# Mutating an antibody Fv against acetyl-CoA carboxylase

Target, acetyl-CoA carboxylase from Paucilactobacillus nenjiangensis: MEETVLTKKVEEDSEIILTRLKVLFKPKSQHRYHIDVVNNIYGKSYNFFFDVYHDKKRERSYPLHSIFNYKIEYLEQVLKLVKQETNLSMAFRGFEGQKWTSGKLIQRKDTHDSQSKG

Starting Fv, numbered sequentially along each chain: VH: EVQLLESGGGLVQPGGSLRLSCAASGFTFKLQTMSWVRQAPGKGLEWVSAIDYLDGSTYYADSVKGRFTISRDNSKNTLYLQMNSLRAEDTAVYYCAKLKGIGGYWGQGTLVTVSS VL: DIQMTQSPSSLSASVGDRVTITCRASQSIDDFLNWYQQKPGKAPKLLIYAADVLRSGVPSRFSGSGSGTDFTLTISSLQPEDFATYYCQQSYDISSLTFGQGTKVEIK

In silico complex, binder last:
């Protein structure tokens, strides 16, 4: 019975992230890009950043959006949609010891999507 | 309410040209990777071309490379397909579609007939 | 290009039957797989995206499963309105957003 059904709020949060990403993305040679998802345990939010690297050093980090629905299953729904729209790799910080709803540990880098094309 | 409205189809002779348009409304067009998909009479769906939302890169099926050009005008919420050097095998209904992410939006299609 | 192979190409079934359609990708596409339904004379309609996410408004008798190369669309109890052709489509490789050849479902 439990097919995943995305809510309108999930779609709205995802659109904000993708809109801000569109404004910030300026592809340059010898640059790498990824989305950094930070778990703010004290503020009870998931904070999204756009990170730009040059020569393996982080050159800049730009805020994208904050999610205040502080439930891992909600974050998973937003991530599922964002990942369908863009191939940028993701990193997860502040989730040490925490698990996805599947029971798998949240890895600092998403090794399934660690190869960035952008 | 999401709408994709194709136009510009018609009858054209082999070697001719057509320009298809797709007017979009009811969603944030500039955030969508958009595609053209065609369906020849009685046949399956064939992806034709896509344009990436983020960097505007364009992609084409081998059957149309060098002859077709996808473009978009985000200020007009409009997707385009310039079709040159048309062949009989290009005869199909052409759909404007969003094939990535949520929504799965499709227009009603516009018929292109290439016949002498 | 990533080749998408559907099986079977057509099938006939009775109302109430469980129907299974499979789709195989020529390389891993993770969960970047969509299922569409198309009725004669109409544009396709998205049923499932990301392999297993049901589009809002689609009946719960439709479900998707799979990851990597092998994917399945299931209709748990076939209804008369489910007479249609079904397509899978990969969204993993933006340079070629390929479709399967389609599966025609006929109701006896």
């Amino acid at each position: 019975m439990e097919e995943t059904v995305l809510t309108k709020k999930v779609e709205e949060d995802s659109e904000i992230i993708l809109t801000r990403l569109k404004v910030l993305f300026k592809p340059k040679s010898q640059h790498r890009y990824h989305i950094d998802v930070v778990n703010n345990i004290y503020g009870k939010s998931y904070n999204f950043f756009f990170d730009v690297y040059h020569d393996k050093k982080r050159e800049r980090s730009y805020p994208l959006h904050s999610i205040f629905n502080y439930k891992i299953e909600y974050l998973e729904q937003v991530l599922k949609l964002v990942k369908q729209e863009t191939n940028l790799s993701m990193a997860f910080r502040g989730f040490e010891g925490q698990k996805w709803t599947s029971g798998k540990l949240i890895q600092r880098k998403d090794t399934h999507d660690s190869q960035s094309k952008g | 309410e999401v709408q994709l409205l194709e136009s510009g189809g018609g009858l054209v002779q082999p070697g001719g040209s057509l320009r298809l348009s797709c007017a979009a409304s009811g969603f944030t067009f500039k955030l969508q990777t958009m595609s053209w998909v065609r369906q020849a009479p009685g046949k399956g769906l064939e992806w034709v071309s896509a344009i990436d939302y983020l960097d505007g890169s364009t992609y084409y099926a081998d059957s149309v490379k060098g002859r077709f050009t996808i473009s978009r005008d985000n200020s007009k919420n409009t997707l385009y397909l310039q079709m040159n050097s048309l062949r009989a095998e290009d005869t199909a209904v052409y759909y404007c579609a969003k094939l990535k992410g949520i929504g799965g939006y499709w227009g009603q299609g516009t018929l292109v007939t290439v016949s002498s | 290009d990533i080749q998408m192979t559907q099986s079977p190409s057509s099938l006939s079934a009775s109302v109430g039957d469980r129907v299974t359609i499979t789709c195989r990708a020529s390389q891993s596409i993770d969960d970047f797989l969509n299922w569409y339904q198309q009725k004669p004379g109409k544009a396709p309609k998205l049923l499932i995206y990301a392999a297993d996410v049901l589009r809002s408004g689609v009946p719960s008798r439709f479900s998707g499963s799979g990851s990597g190369t092998d994917f399945t669309l299931t209709i748990s109890s076939l209804q008369p309105e489910d007479f249609a052709t079904y397509y899978c489509q990969q969204s993993y490789d933006i340079s070629s957003l390929t479709f399967g050849q389609g599966t025609k479902v006929e109701i006896k």

All structures and binding effects were predicted by computation, and none was measured.

## VH Q32->H and VH Y53->D

With VH Q32->H and VH Y53->D, predicted binding went up relative to the starting sequence. VH Y53 had rested against target K22 and made a backbone hydrogen bond to it, whereas the aspartate formed a salt bridge with that lysine. VH position 32 stayed peripheral.

The pose also shifted. VH L31 gained a backbone hydrogen bond to target K22 and VH I102 reached target S14 and E15, while VH T28 and L31 let go of target E15. Neither mutation could be credited alone, and both entered the parent sequence.

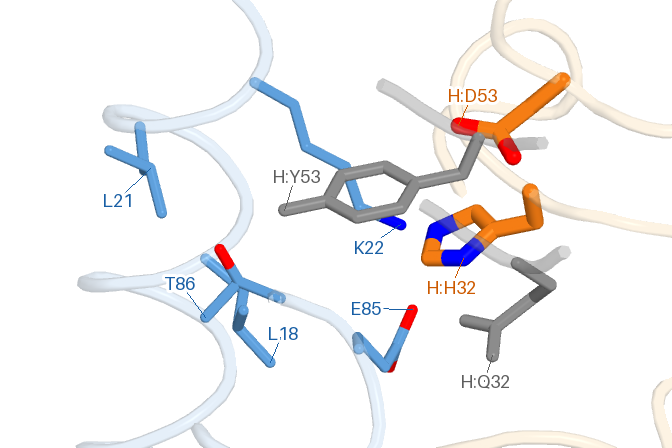
VH Y53->D and Q32->H near target K22 and E85, with old side chains gray, new ones orange and target residues blue. Dashes in these pictures mark polar contacts in a single prediction; the text goes by what most predictions agree on, which may be fewer bonds.

## VH G101->Y, VL D52->Q and VL L54->N

Between the parent sequence and this triple mutant, the better predicted binder was by far the parent. VL D52 had formed a salt bridge with target K80, which neutral glutamine cannot do. VH G101 had only grazed target Q84 and E85, and VL L54 target T7. The mutant could not be placed reliably, so lost charge pairing and a crowded CDR-H3 loop were only possible explanations.

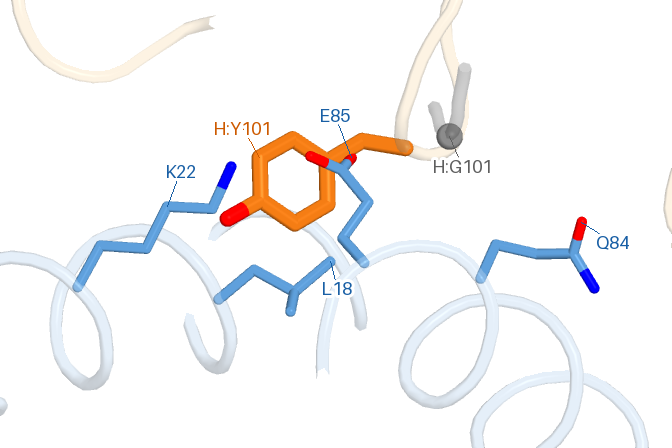
VH G101->Y laid onto the parent's pose, near target Q84 and E85.

## VH L31->D, VH G101->S and VL L54->F

As a result of these three mutations, much predicted affinity was lost. VH L31 had lain against target T19 and K22, and no dependable pose emerged for the mutant. Aspartate may have been a poor substitute for that nonpolar contact, even beside a lysine, or serine may have restricted a loop that needed glycine's flexibility.

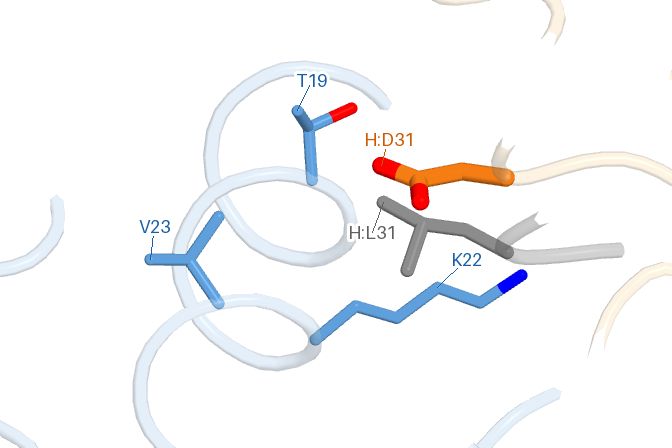
VH L31->D beside target T19, K22 and V23.

## VH H32->N, VH I102->L and VL S91->T

The computed effect of this set was strongly unfavorable for binding. VH I102 had contacted target E11, S14, E15 and L81, while VH H32 and VL S91 had scarcely reached the target. The mutant's placement was uncertain, and the old contacts did not explain why such mild substitutions cost so much.

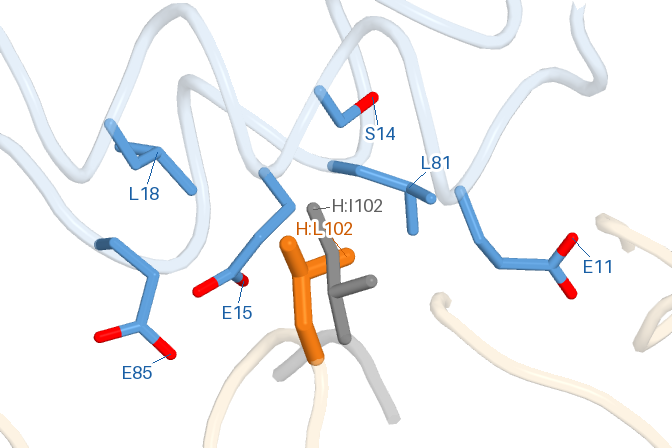
VH I102->L among target E11, S14, E15 and L81.

## VH L54->I, VH I102->L and VH G103->K

These three VH mutations sent predicted binding up relative to the parent sequence. VH L54 and G103 had lacked stable contacts. Now VH I54 lay against target F25, P27 and K117, and VH K103 formed a salt bridge with target E15. VH L102 kept the backbone hydrogen bond to target E85 and traded contacts with target E11 and E15 for L18 and Q84.

Pairing leucine with leucine and lysine with glutamate plausibly outweighed the losses, which included the salt bridge from VH K98 to target E85. All three mutations were carried forward. VH I102->L had also appeared in the previous mutant, a reminder that a group's outcome is no verdict on each member.

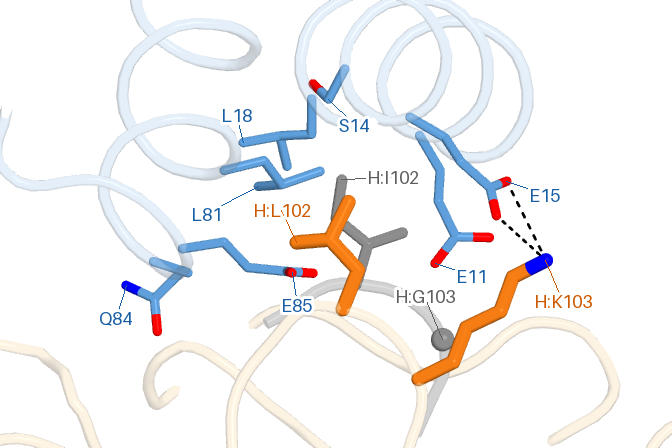
VH I102->L and G103->K with target E15, L18, L81 and E85.

## VH D53->Y

Of the parent sequence and the VH D53->Y mutant, the better predicted binder was the mutant. By this stage the aspartate no longer held its salt bridge to target K22, and the restored tyrosine settled against that lysine. An aromatic ring can cover the hydrocarbon part of a lysine, which probably offered more than an unpaired charge. This isolated change joined the parent sequence.

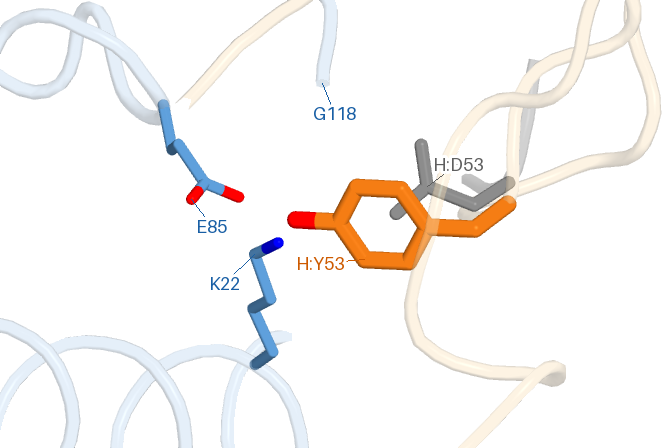
VH D53->Y with target K22, E85 and G118.

## VH L102->I and VL D31->L

With VH L102->I and VL D31->L, modelled affinity fell steeply. VL D31 had made a salt bridge with target K80 and a hydrogen bond to target Q84, and a leucine side chain can supply neither. Isoleucine might also have fitted target L18 and L81 less well than VH L102 did. The mutant had no clear pose, and the two effects could not be separated.

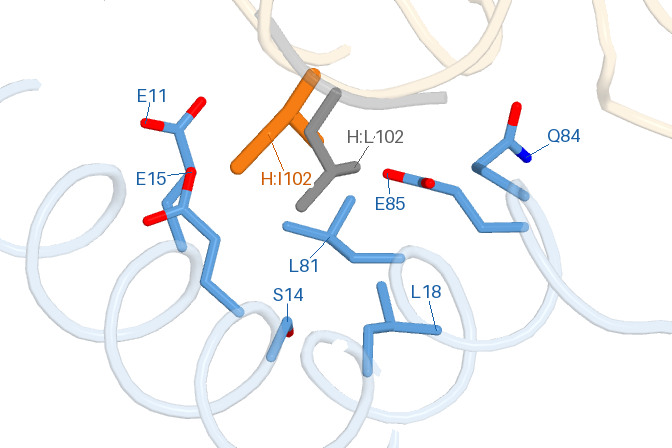
VH L102->I laid onto the parent's pose, near target L18 and L81.

## VH L102->V and VL L54->D

This pair was predicted to be highly unfavorable for binding. No reliable complex was obtained, but the shorter valine may have failed to span target L18 and L81 as VH L102 had. VL L54 had merely brushed target T7, so any harm from aspartate there could have been indirect.

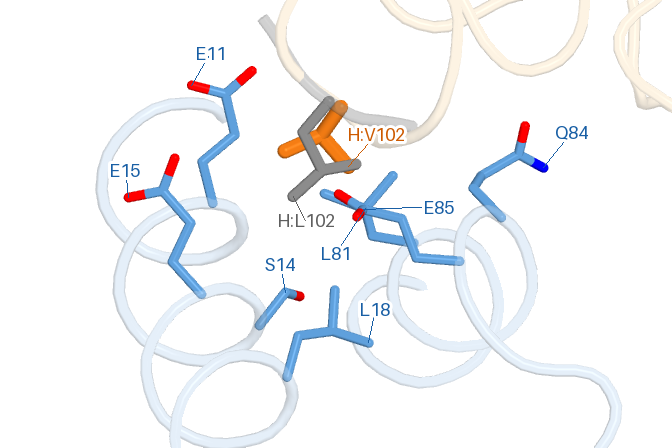
VH L102->V on the parent's pose, with target L18, L81 and E85.

## VH G101->K, VH L102->F and VL A50->R

On making these three mutations, predicted binding dropped far below that of the parent sequence. VL A50 had sat against target Q84, with a backbone hydrogen bond to target K80. Arginine would bring bulk and positive charge near that lysine, and both VH mutations enlarged CDR-H3 residues. Crowding was a reasonable guess, although the new contacts were unresolved.

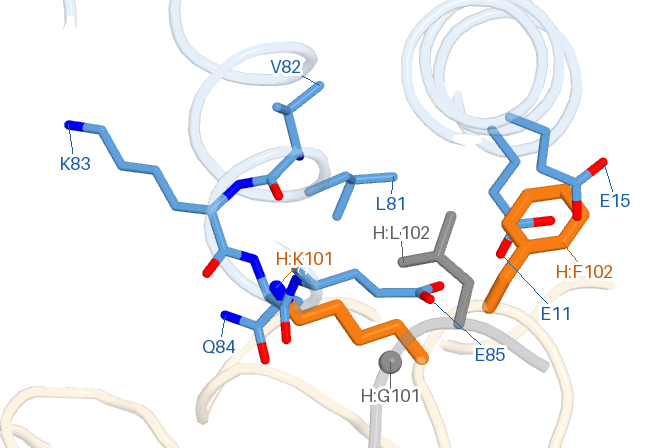
VH L102->F and G101->K on the parent's pose, near target L81, Q84 and E85.

## VH I54->T, VH G101->N and VH L102->T

Compared with this mutant, the parent sequence was expected to bind far better. VH I54 had covered target F25 and P27, and VH L102 target L18 and L81. Smaller, more polar threonines probably suited both hydrophobic patches poorly, though the loss of VH G101 could also have mattered. The mutant found no convincing position on the target.

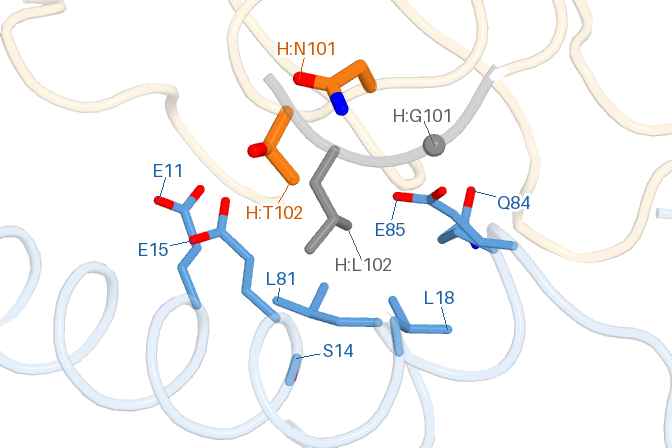
VH L102->T and G101->N on the parent's pose, beside target L18, L81 and E85.

## VH Y59->W, VH K100->Q and VL A50->E

These mutations cost a large share of predicted affinity. VH Y59 had made no lasting contact and VH K100 had only skimmed target Q84, leaving VL A50 as the one closely engaged residue. Glutamate might seem a natural partner for target K80, but there may have been too little room for it. No trustworthy pose was available to check this.

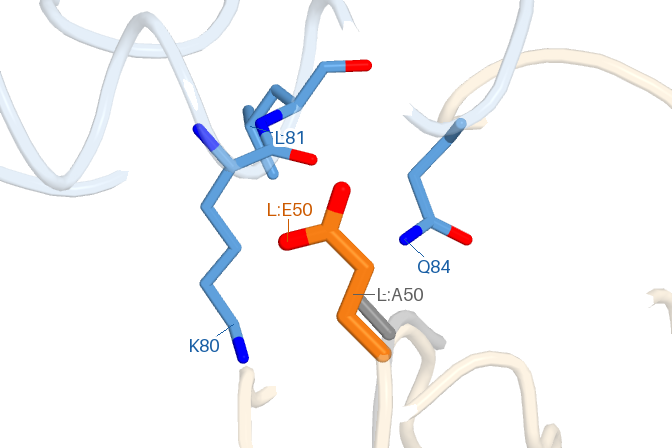
VL A50->E laid onto the parent's pose, with target K80, L81 and Q84.

## VH G101->K and VL S91->D

The modelled effect of VH G101->K with VL S91->D was very unfavorable for binding. Both original residues had lightly touched target Q84, and the mutant's binding mode was undetermined. Such sparse contacts did not account for the loss, though charged groups may have been hard to accommodate in place of small neutral ones.

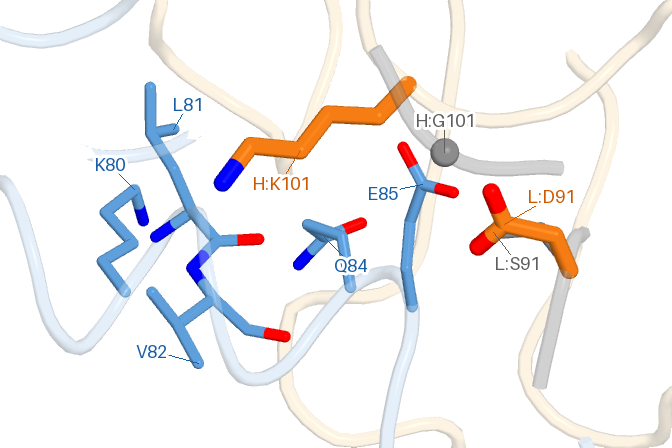
VH G101->K and VL S91->D on the parent's pose, near target Q84 and E85.

## VH H32->R and VH L102->H

With VH H32->R and VH L102->H, computed binding went sharply down. The arginine formed a salt bridge with target E15, previously the partner of VH K103. VH H102 hydrogen-bonded to target E11 and still touched target L81, but lacked leucine's contact with target L18 and its backbone bond to target E85. The Fv adopted a different pose, in which the new polar contacts apparently did not repay what was given up.

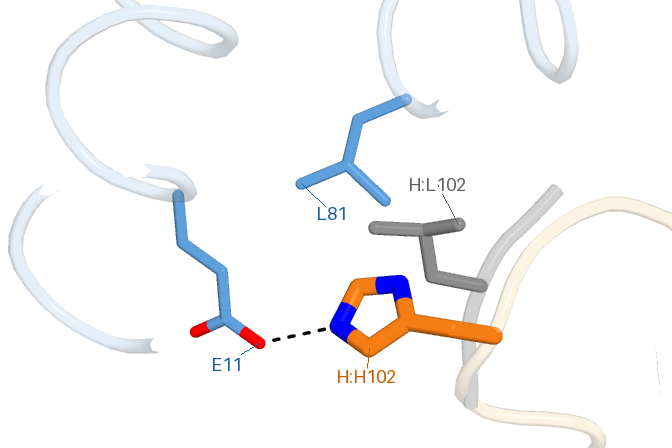
VH L102->H near target E11 and L81, with the parent laid onto the mutant's pose.

## VL D31->H and VL A50->V

Of the parent sequence and this double mutant, the predictions preferred the parent by a wide margin. VL D31 and A50 had both engaged target K80 and Q84. Histidine removed a negative charge facing the lysine, and valine added branching at a close contact. Either could have been responsible, and the mutant yielded no credible pose.

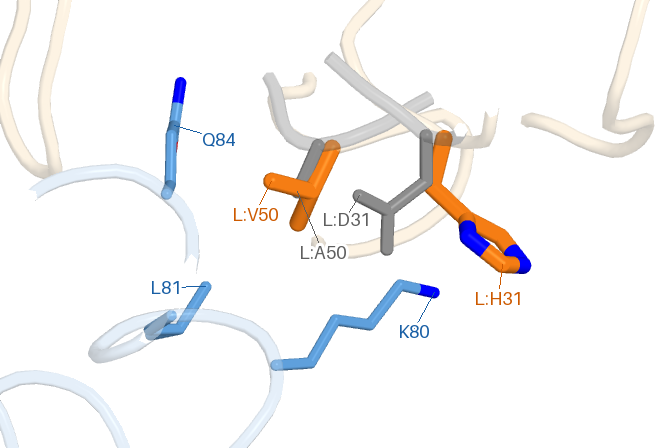
VL A50->V and D31->H beside target K80, L81 and Q84.

## VH L31->Q, VH K100->S and VH L102->I

Following these three VH mutations, predicted affinity was greatly reduced. VH L31 had leaned on target K22 and VH L102 on target L18 and L81, whereas VH K100 had been marginal. The new contacts could not be assigned, but glutamine's polarity or isoleucine's branching near the backbone may have disturbed the fit.

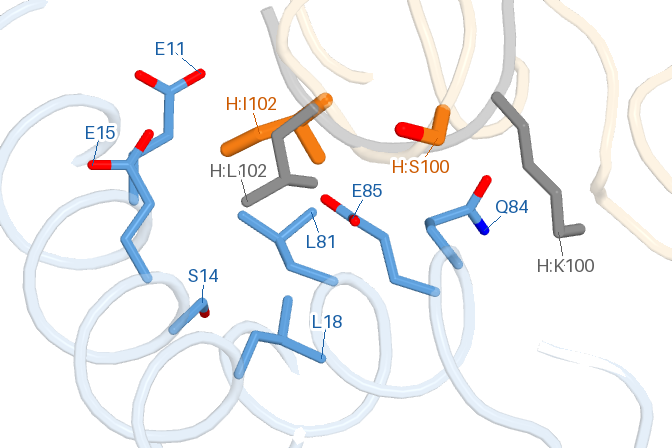
VH L102->I and K100->S on the parent's pose, with target L18, L81 and Q84.

## The resulting Fv and the target's preferences

The best design was the parent sequence established by VH D53->Y. It differed from the start by VH Q32->H, L54->I, I102->L and G103->K and was predicted to bind far better, with moderate confidence in the modelled interface.

Final sequence: VH: EVQLLESGGGLVQPGGSLRLSCAASGFTFKLHTMSWVRQAPGKGLEWVSAIDYIDGSTYYADSVKGRFTISRDNSKNTLYLQMNSLRAEDTAVYYCAKLKGLKGYWGQGTLVTVSS VL: DIQMTQSPSSLSASVGDRVTITCRASQSIDDFLNWYQQKPGKAPKLLIYAADVLRSGVPSRFSGSGSGTDFTLTISSLQPEDFATYYCQQSYDISSLTFGQGTKVEIK

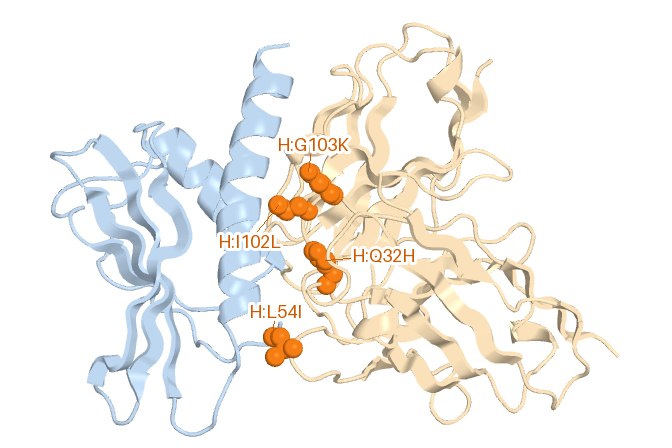
The whole final complex, with the target pale blue, the Fv pale orange and side chains that differ from the start as orange spheres.

On VH, the predictions favored hydrophobic contacts supported by a complementary charge. VH L102 met target L18 and L81 and made a backbone hydrogen bond to target E85, while VH K103 paired with target E15. VH I54 covered target F25 and P27, and VH L31 and Y53 lay against target K22. Only the preference for tyrosine over aspartate at VH 53 was tested alone.

On VL, they favored keeping acidic D31 and D52 around target K80, and a small A50 against target Q84. Aromatic VL F32 contacted target K83 and Q84, VL Y49 hydrogen-bonded to target E11, and both VL Y49 and V53 rested on target L81.

The predictions disfavored mutants that replaced VH G101, removed either VL acid, enlarged VL A50, made VH L31 or I54 polar, or exchanged VH L102 once VH K103 was present. Each of those changes came with other mutations, so they are best read as cautions rather than as proven single-residue effects.